Mutations in an antibody Fv against a PEGA domain-containing protein

Target, a PEGA domain-containing protein from Nitrospinaceae: MQYIQVKYPERRQVLMDDVEVGFTRDREGKECVLEIPEGSHTIRLGGLHDFLPLAQDVDLSQTSRDNPQRLEFIPATDRIPAP

Starting Fv: VH: QVQLPESGPRLVKPSETLSLTCSVSGESITSNPAYWTWIRQHPGKGLEWIGNIYLREITDYSPSLKTRLTISIDTSKNQFYLRLNSATAADTAVYYCARLGIIRIDGEYYAQGMDVWGQGTTVTVSS VL: DIVMTQSPLSLPVTPGEPASISCRSSQSVYYDDGISLLDWYLQKPGQSPQLLIYLASRRASGVPDRFSGSGSGTYFTLKISRVEAEDVGVYYCMQSLLPPITFGQGTKVEIK

Predicted complex (target, then binder):
Amino acid sequence: MQYIQVKYPERRQVLMDDVEVGFTRDREGKECVLEIPEGSHTIRLGGLHDFLPLAQDVDLSQTSRDNPQRLEFIPATDRIPAP
Amino acid sequence: QVQLPESGPRLVKPSETLSLTCSVSGESITSNPAYWTWIRQHPGKGLEWIGNIYLREITDYSPSLKTRLTISIDTSKNQFYLRLNSATAADTAVYYCARLGIIRIDGEYYAQGMDVWGQGTTVTVSS
Amino acid sequence: DIVMTQSPLSLPVTPGEPASISCRSSQSVYYDDGISLLDWYLQKPGQSPQLLIYLASRRASGVPDRFSGSGSGTYFTLKISRVEAEDVGVYYCMQSLLPPITFGQGTKVEIK
Repeated sequence: MQYIQVKYPERRQVLMDDVEVGFTRDREGKECVLEIPEGSHTIRLGGLHDFLPLAQDVDLSQTSRDNPQRLEFIPATDRIPAP
Repeated sequence: QVQLPESGPRLVKPSETLSLTCSVSGESITSNPAYWTWIRQHPGKGLEWIGNIYLREITDYSPSLKTRLTISIDTSKNQFYLRLNSATAADTAVYYCARLGIIRIDGEYYAQGMDVWGQGTTVTVSS
Repeated sequence: DIVMTQSPLSLPVTPGEPASISCRSSQSVYYDDGISLLDWYLQKPGQSPQLLIYLASRRASGVPDRFSGSGSGTYFTLKISRVEAEDVGVYYCMQSLLPPITFGQGTKVEIK
């Protein structure tokens, strides 16, 4: 198993190859570390598509829970303000 | 009331560009954020999502159409547009514009469904 | 792509009786907090589609309470408690969790 941490200011579903693998943050707002299989994957966020980029490709090896692969999505400039 | 009349040519020749306009009335595109959406329906068939545009920045396109497809928005005219290049007979359909609304529930935002639809316009692609 | 499969595809009904349509997705359309991104639409003969149900179970504005939606994840049901003549048309489920947005094939409801 490999590990990713997806940076986003809100709690959003994280999809690996169109399958849910967890969330960007827990319900207390703390960033999550997610377990995913080794190799090449496409990472997206769920919910409203109001972030960029649409998706990010990763090729995972040699990650750990203490040293995950980090990804960042950013809110689109014209979106509805976050809660 | 919000209305979404579609307009554009009803007959398009093969290889030419299919171009449609959705005119939004009863609300401003900029004051009510939504996913401004194109849907089509082939004769005797079900509904097919073409794509949508969220504000001026984010477009989502059907994978089968995306190499030929552009959706754009003109906020000063309160309109959004469909442009489908290299039309073929397989593009013959009724085309709808729709608003995919956004609702807030307990501080979170969700898609509210396509709560407003245009009346539809038939486009035929033939010689 | 998430494939949406409706059953039945044709549903003859007698007015006054209940009707039920199912929709299955090829993968979960569940988001969080009991919310699934699943809609139901009705297209009456000669008309544009209209929204009936969003988020699996919430009725759209102006939709009669004889329409109800239920389900979560991969399996969803639209129920009409007592069918009326005006309910004829084609019913579609739709998921909006993940682009491309996809519809079911439609269920044609007609008076027998």

Residues are numbered sequentially along each chain; H: and L: mark the heavy and light chains, and target residues have no prefix. All structures and binding outcomes were computational predictions, not measurements.

The site centered on the target loop from Gly46 to Leu52. The heavy chain covered Leu48, His49, Asp50 and the stretch around Ile80, while the light chain faced Gly47, the strand residues Gln13 and Phe23, and the basic Arg11 and Arg27. Each trial mutated the parent sequence, the best design up to that point.

Trial 1 combined H:I58F and L:Y31T. H:Ile58, in CDR-H2, lay against His49, Asp50 and Ala76, and L:Tyr31, in CDR-L1, against Gln13, Gly46 and Gly47. The variant was probably a much worse binder. No reliable complex was obtained. Glycines leave backbone exposed for a flat ring to cover, which threonine presumably could not do.

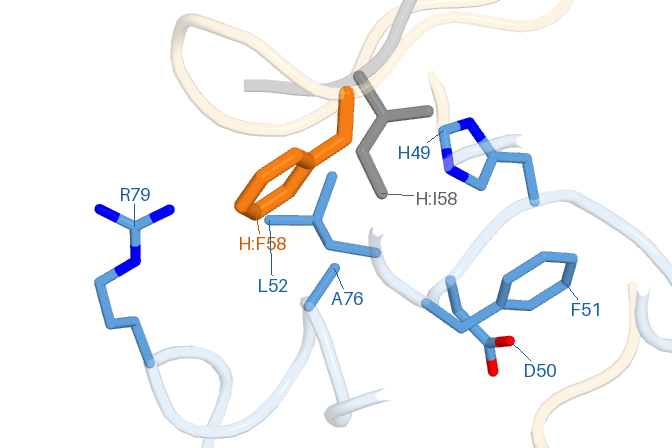
H:I58F near His49, Asp50 and Ala76, with the old side chain gray, the new one orange and target residues blue. Here and below, any dashes link polar atoms that lie close in one sampled model; the text goes by what most predictions agree on, which may be fewer bonds.

Trial 2 paired H:Y35L with L:Y31P, at the Gln13 contact. H:Tyr35, in CDR-H1, touched Leu48 and His49 and hydrogen-bonded to the His49 backbone. With these mutations, the Fv was predicted to grip far less well. Its placement was uncertain, possibly because both chains had lost a ring from the central loop.

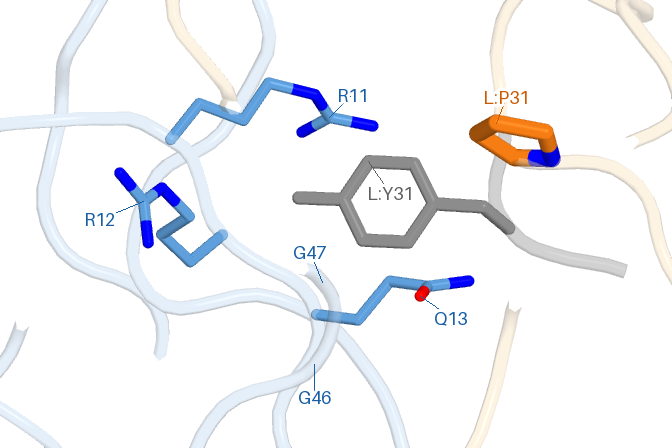
L:Y31P near Gln13, Gly46 and Gly47.

Trial 3 made H:Y35S, at the same His49 contact, and H:A111P, where CDR-H3 grazed Leu48. The computed consequence for complex formation was a loss. Again no dependable arrangement emerged; serine may have been too small, or proline may have distorted CDR-H3.

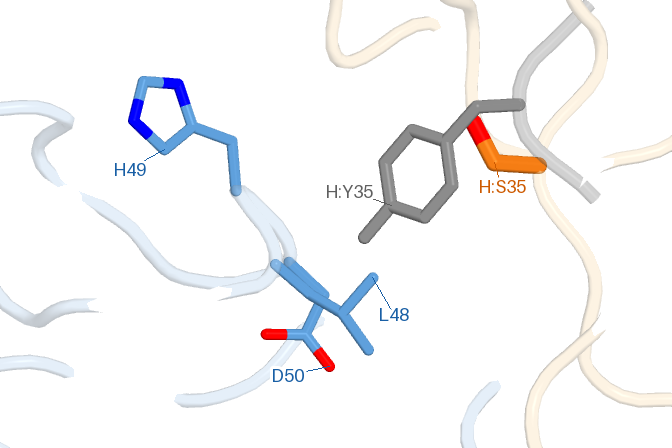
H:Y35S beside Leu48, His49 and Asp50.

Trial 4 introduced L:Y30R and L:Y31T. L:Tyr30 bonded to Gln13 through its backbone, beside the L:Tyr31 ring. Predicted binding was greatly diminished. The model could not place the Fv with confidence, as in both earlier trials that removed this ring.

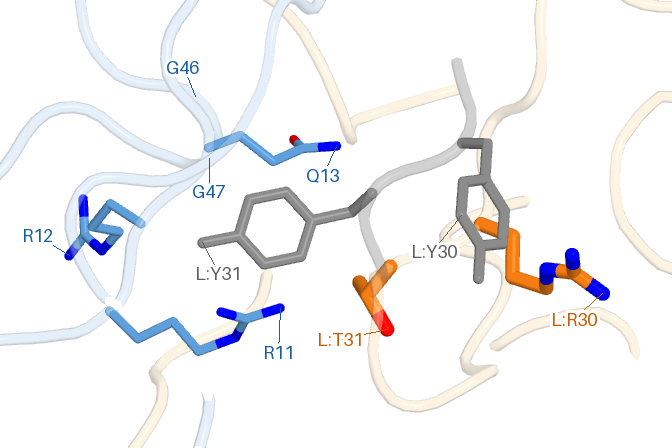
L:Y30R and L:Y31T near Arg12, Gln13 and Gly47.

Trial 5 tested H:Y54L and L:S96T. H:Tyr54 touched Asp50 and Arg79 and bonded to the Ile80 backbone; L:Ser96, in CDR-L3, had no stable contact. The pair was predicted to be beneficial and entered the parent sequence. H:Leu54 kept only Asp50, and H:Arg56 lost its salt bridge to Asp78. However, L:Thr96 brushed Gly47, L:Leu97 gained a backbone-to-backbone hydrogen bond there, and H:Ile58 reached Leu52. A better seat on the central loop may have outweighed the losses.

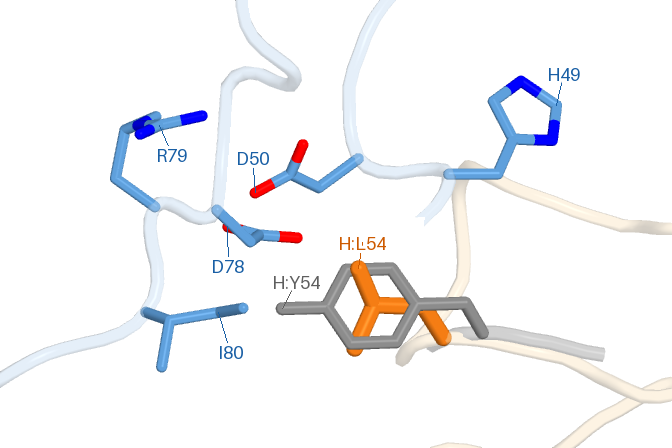
H:Y54L near Asp50, Arg79 and Ile80.

Trial 6 combined H:T59L, H:A111V, L:D33S and L:L37Y. H:Thr59, H:Ala111 and L:Leu37 lightly touched His49, Leu48 and Gly47, respectively, and L:Asp33 formed a salt bridge with Arg27. Relative to the parent sequence, predicted affinity was sharply lowered. H:Val111 packed against Leu48, but L:Ser33 offered Arg27 only a hydrogen bond and L:Tyr37 made no lasting contact. The lost charge was one possible cause among several.

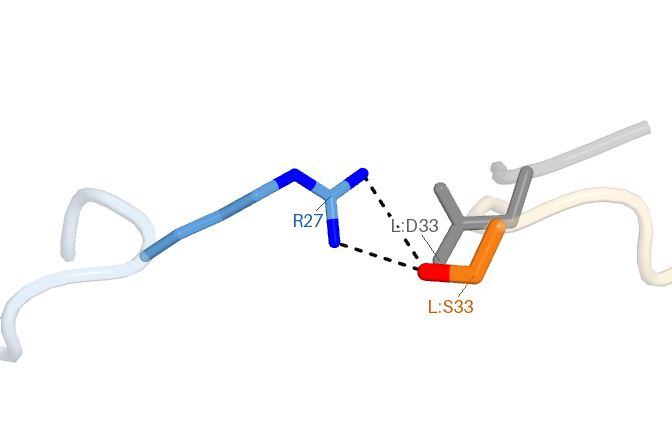
L:D33S beside Arg27.

Trial 7 made H:L55F and H:Y109H, whose original residues rested on Asp78 and Ile80, respectively. This was probably a worse binder. H:Phe55 lay against Ile80, H:His109 bonded to Glu10 instead, and L:Leu98 left Leu15. These exchanges did not clearly explain the decline.

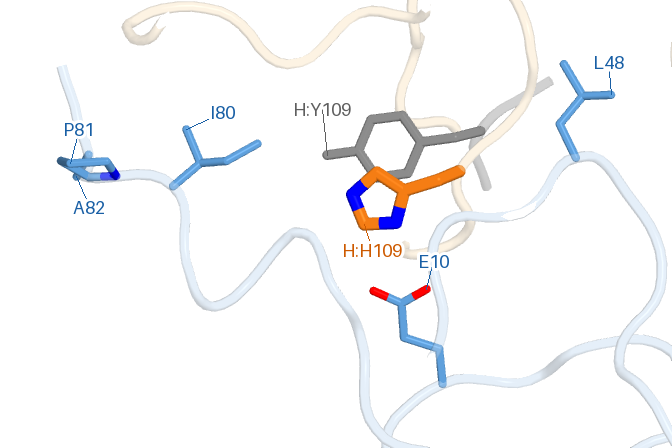
H:Y109H near Glu10, Leu48 and Ile80.

Trial 8 combined the reversion H:L54Y with H:Y109K, H:A111L and L:L97Q. The outgoing residues touched Asp50, Ile80, Leu48 (faintly) and the Gly47 backbone, respectively. The Fv was predicted to grip better, and all four mutations were carried forward. It shifted on the target, with H:Tyr54 still on Asp50. H:Lys109 lay along Leu48 and formed a salt bridge with Asp50, H:Leu111 also packed against Leu48, and L:Gln97 bonded to Gln13. Lysine plausibly suited adjacent nonpolar and acidic residues through its hydrocarbon stem and charged tip, although no mutation was isolated.

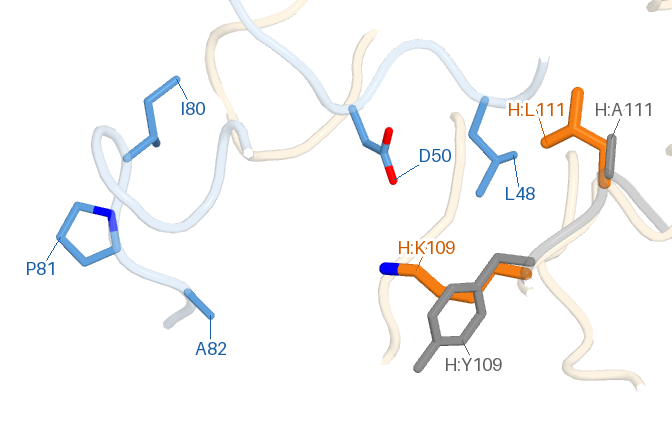
H:Y109K and H:A111L near Leu48, Asp50 and Ile80.

Trial 9 introduced H:Y35T and L:Y31W. The tyrosines packed against His49 and Gln13, respectively, each bonding to its partner's backbone. The computed effect on complex formation was a large loss. L:Trp31 still covered Gln13, Gly46 and Gly47, but H:Thr35 merely grazed Leu48. Both hydrogen bonds were gone, and threonine was probably too short to cover His49.

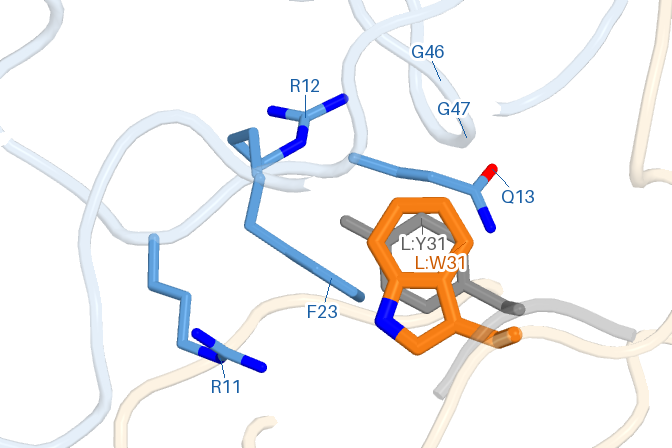
L:Y31W near Gln13, Gly46 and Gly47.

Trial 10 replaced the same tyrosines with H:Y35W and L:Y31W. Predicted binding was diminished, though less severely. H:Trp35 spanned Leu48, His49 and Asp50, while L:Trp31 reached Arg12 and Phe23 but left Gly47. Only H:35 differed from trial 9, so the milder loss suggested that a large ring served better there than threonine.

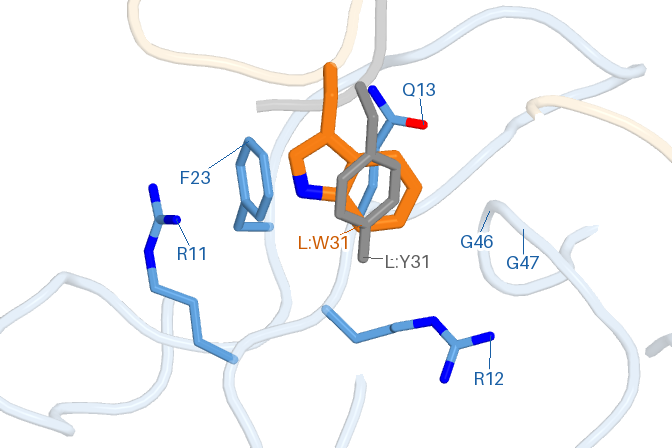
L:Y31W near Arg12, Gln13 and Phe23.

Trial 11 combined H:Y54R, H:R56K, H:I58V and H:Y110S. H:Tyr54 touched Asp50 and H:Ile58 touched His49 and Ile80; H:Arg56 skimmed Pro81 and Pro83, and H:Tyr110 skimmed Leu48. The set was predicted to be strongly detrimental. H:Arg54 formed salt bridges with Asp50 and Asp78, H:Val58 met His49 and Ala76, and the other two made no stable contact. The Fv shifted, taking H:Lys109 off Leu48 and near the like-charged Arg12, which perhaps outweighed the new ion pairs.

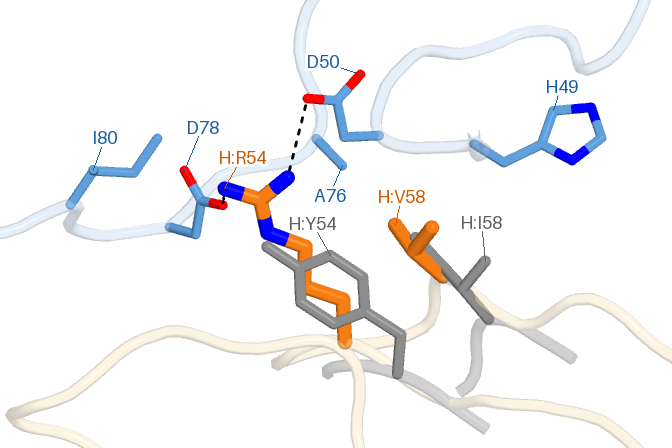
H:Y54R and H:I58V near His49, Asp50 and Asp78.

Trial 12 added L:L37F, at a position then without target contact, to the reversions H:K109Y, H:L111A and L:Q97L. Those three residues had engaged Asp50, Leu48 and Gln13. Expected affinity fell far below that of the parent sequence. H:Tyr109 returned to Ile80 and Pro83, H:Ala111 and L:Leu97 made only glancing contacts, and L:Phe37 met Gly47. This supported the joint value of the trial 8 residues, although L:Phe37 might also have been harmful.

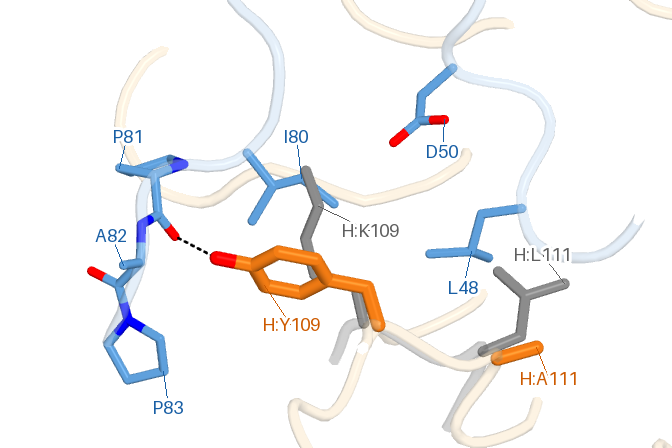
H:K109Y and H:L111A near Leu48, Asp50 and Ile80.

Trial 13 paired H:R56G, at the slight contact with Pro81 and Pro83, with L:Y31F, which removed the hydroxyl from the ring on Gln13, Gly46 and Gly47. The variant was probably a worse binder. H:Gly56 made no steady contact, and L:Phe31 touched Arg12 and Gly47 but lost Gln13 and its backbone hydrogen bond. The hydroxyl may have anchored the ring, though glycine could also have loosened CDR-H2.

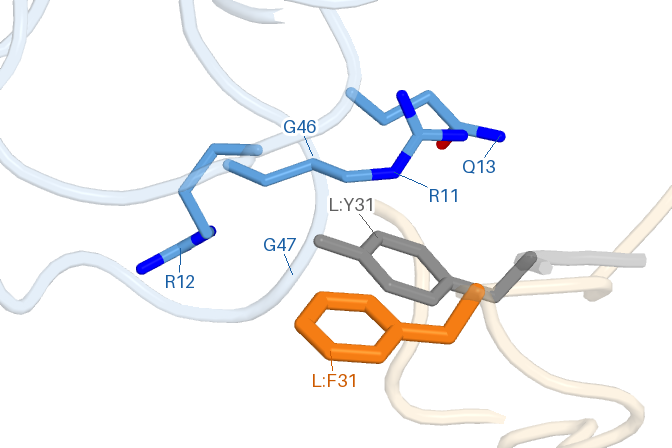
L:Y31F near Arg12, Gln13 and Gly47.

Trial 14 made H:Y35F and L:D33E. The tyrosine packed against and bonded to His49, and the aspartate paired with Arg27. With both mutations the Fv was predicted to grip better, and it became the parent sequence. H:Phe35 gave up the hydrogen bond but covered Leu48, His49 and Asp50, and H:Ile58 regained Asp50. L:Glu33 only brushed Arg27. Broader ring packing was the likelier source of the gain, but the two mutations were not separated.

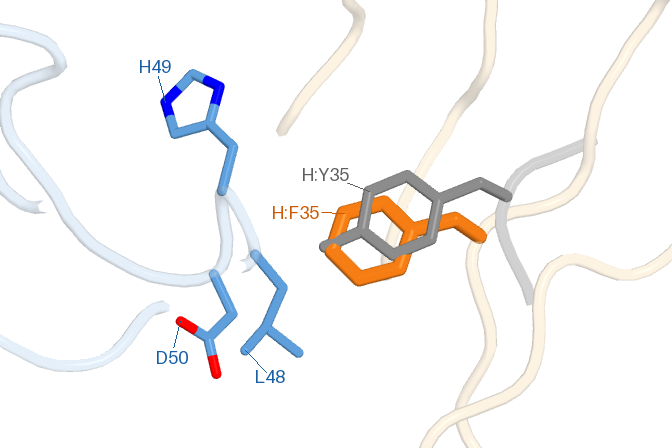
H:Y35F beside Leu48, His49 and Asp50.

Trial 15 tested H:Y110R and H:L111I. H:Tyr110 grazed Leu48 and H:Leu111 packed against it. The computed result was a large loss in complex formation. H:Ile111 kept its contact, H:Arg110 found none, and H:Asp60 lost its hydrogen bond to His49. Either substitution may have altered the shape of CDR-H3; the direct contacts explained little.

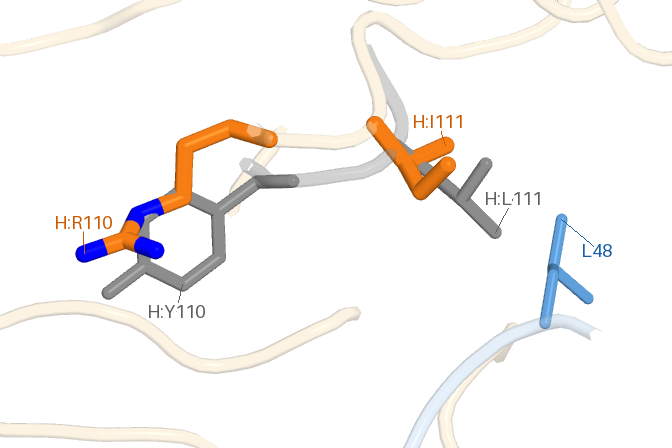
H:Y110R and H:L111I beside Leu48.

Trial 16 introduced H:F35R, replacing the ring across Leu48, His49 and Asp50, and H:Y110V, at the edge of Leu48. Predicted binding was greatly diminished. H:Arg35 touched only Leu48 and formed no salt bridge with Asp50, while H:Val110 had no stable partner. Positive charge apparently could not substitute for the ring.

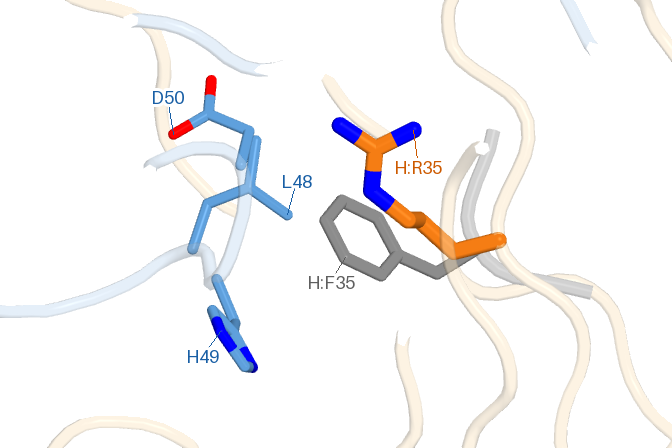
H:F35R beside Leu48, His49 and Asp50.

Trial 17 combined H:F35D, at the same ring, with L:L98F, where leucine rested on Asp18. The pair was predicted to be highly detrimental. L:Phe98 added Leu15, but H:Asp35 retained only Leu48, and H:Lys109 came off that residue. Lost packing and an acid placed near Asp50 were plausible causes.

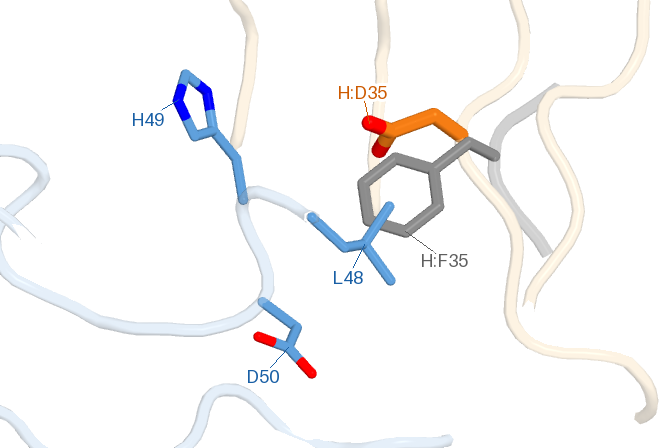
H:F35D beside Leu48, His49 and Asp50.

The best design came from trial 14 and carried H:Y35F, H:Y109K, H:A111L, L:D33E, L:S96T and L:L97Q. It was predicted to bind far better than the starting Fv, with a confidently modeled interface.

Final Fv: VH: QVQLPESGPRLVKPSETLSLTCSVSGESITSNPAFWTWIRQHPGKGLEWIGNIYLREITDYSPSLKTRLTISIDTSKNQFYLRLNSATAADTAVYYCARLGIIRIDGEKYLQGMDVWGQGTTVTVSS VL: DIVMTQSPLSLPVTPGEPASISCRSSQSVYYDEGISLLDWYLQKPGQSPQLLIYLASRRASGVPDRFSGSGSGTYFTLKISRVEAEDVGVYYCMQTQLPPITFGQGTKVEIK

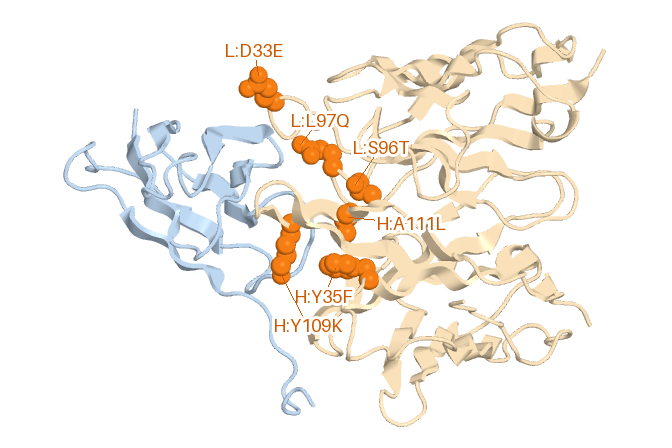
The whole final complex, with the target pale blue, the binder pale orange and side chains that differ from the start as orange spheres.

Because mutations were always combined, individual preferences remained inferences. The predictions favored close coverage of the target's Gly47 to Asp50 segment: phenylalanine at H:35 across Leu48, His49 and Asp50, leucine at H:111 against Leu48, and lysine at H:109 spanning Leu48 and Asp50. H:Tyr54 and H:Ile58 added packing on Asp50, and H:Asp60 bonded to His49. On the light chain they favored tyrosine at L:31, with its ring on Gly47 and Phe23 and a hydrogen bond to the Gln13 backbone. Complementary charges flanked this core, with L:Asp32 pairing with Arg11 and Arg27, H:Glu108 with Arg11, and H:Arg104 with Glu10.

The predictions argued against nonaromatic residues at H:35 and against replacing L:Tyr31, even with another aromatic residue. Every variant that changed H:Tyr110 or L:Leu37 also fared far worse, despite their slight contacts. Added salt bridges or peripheral contacts were not enough in variants that loosened the modeled hold on the central loop.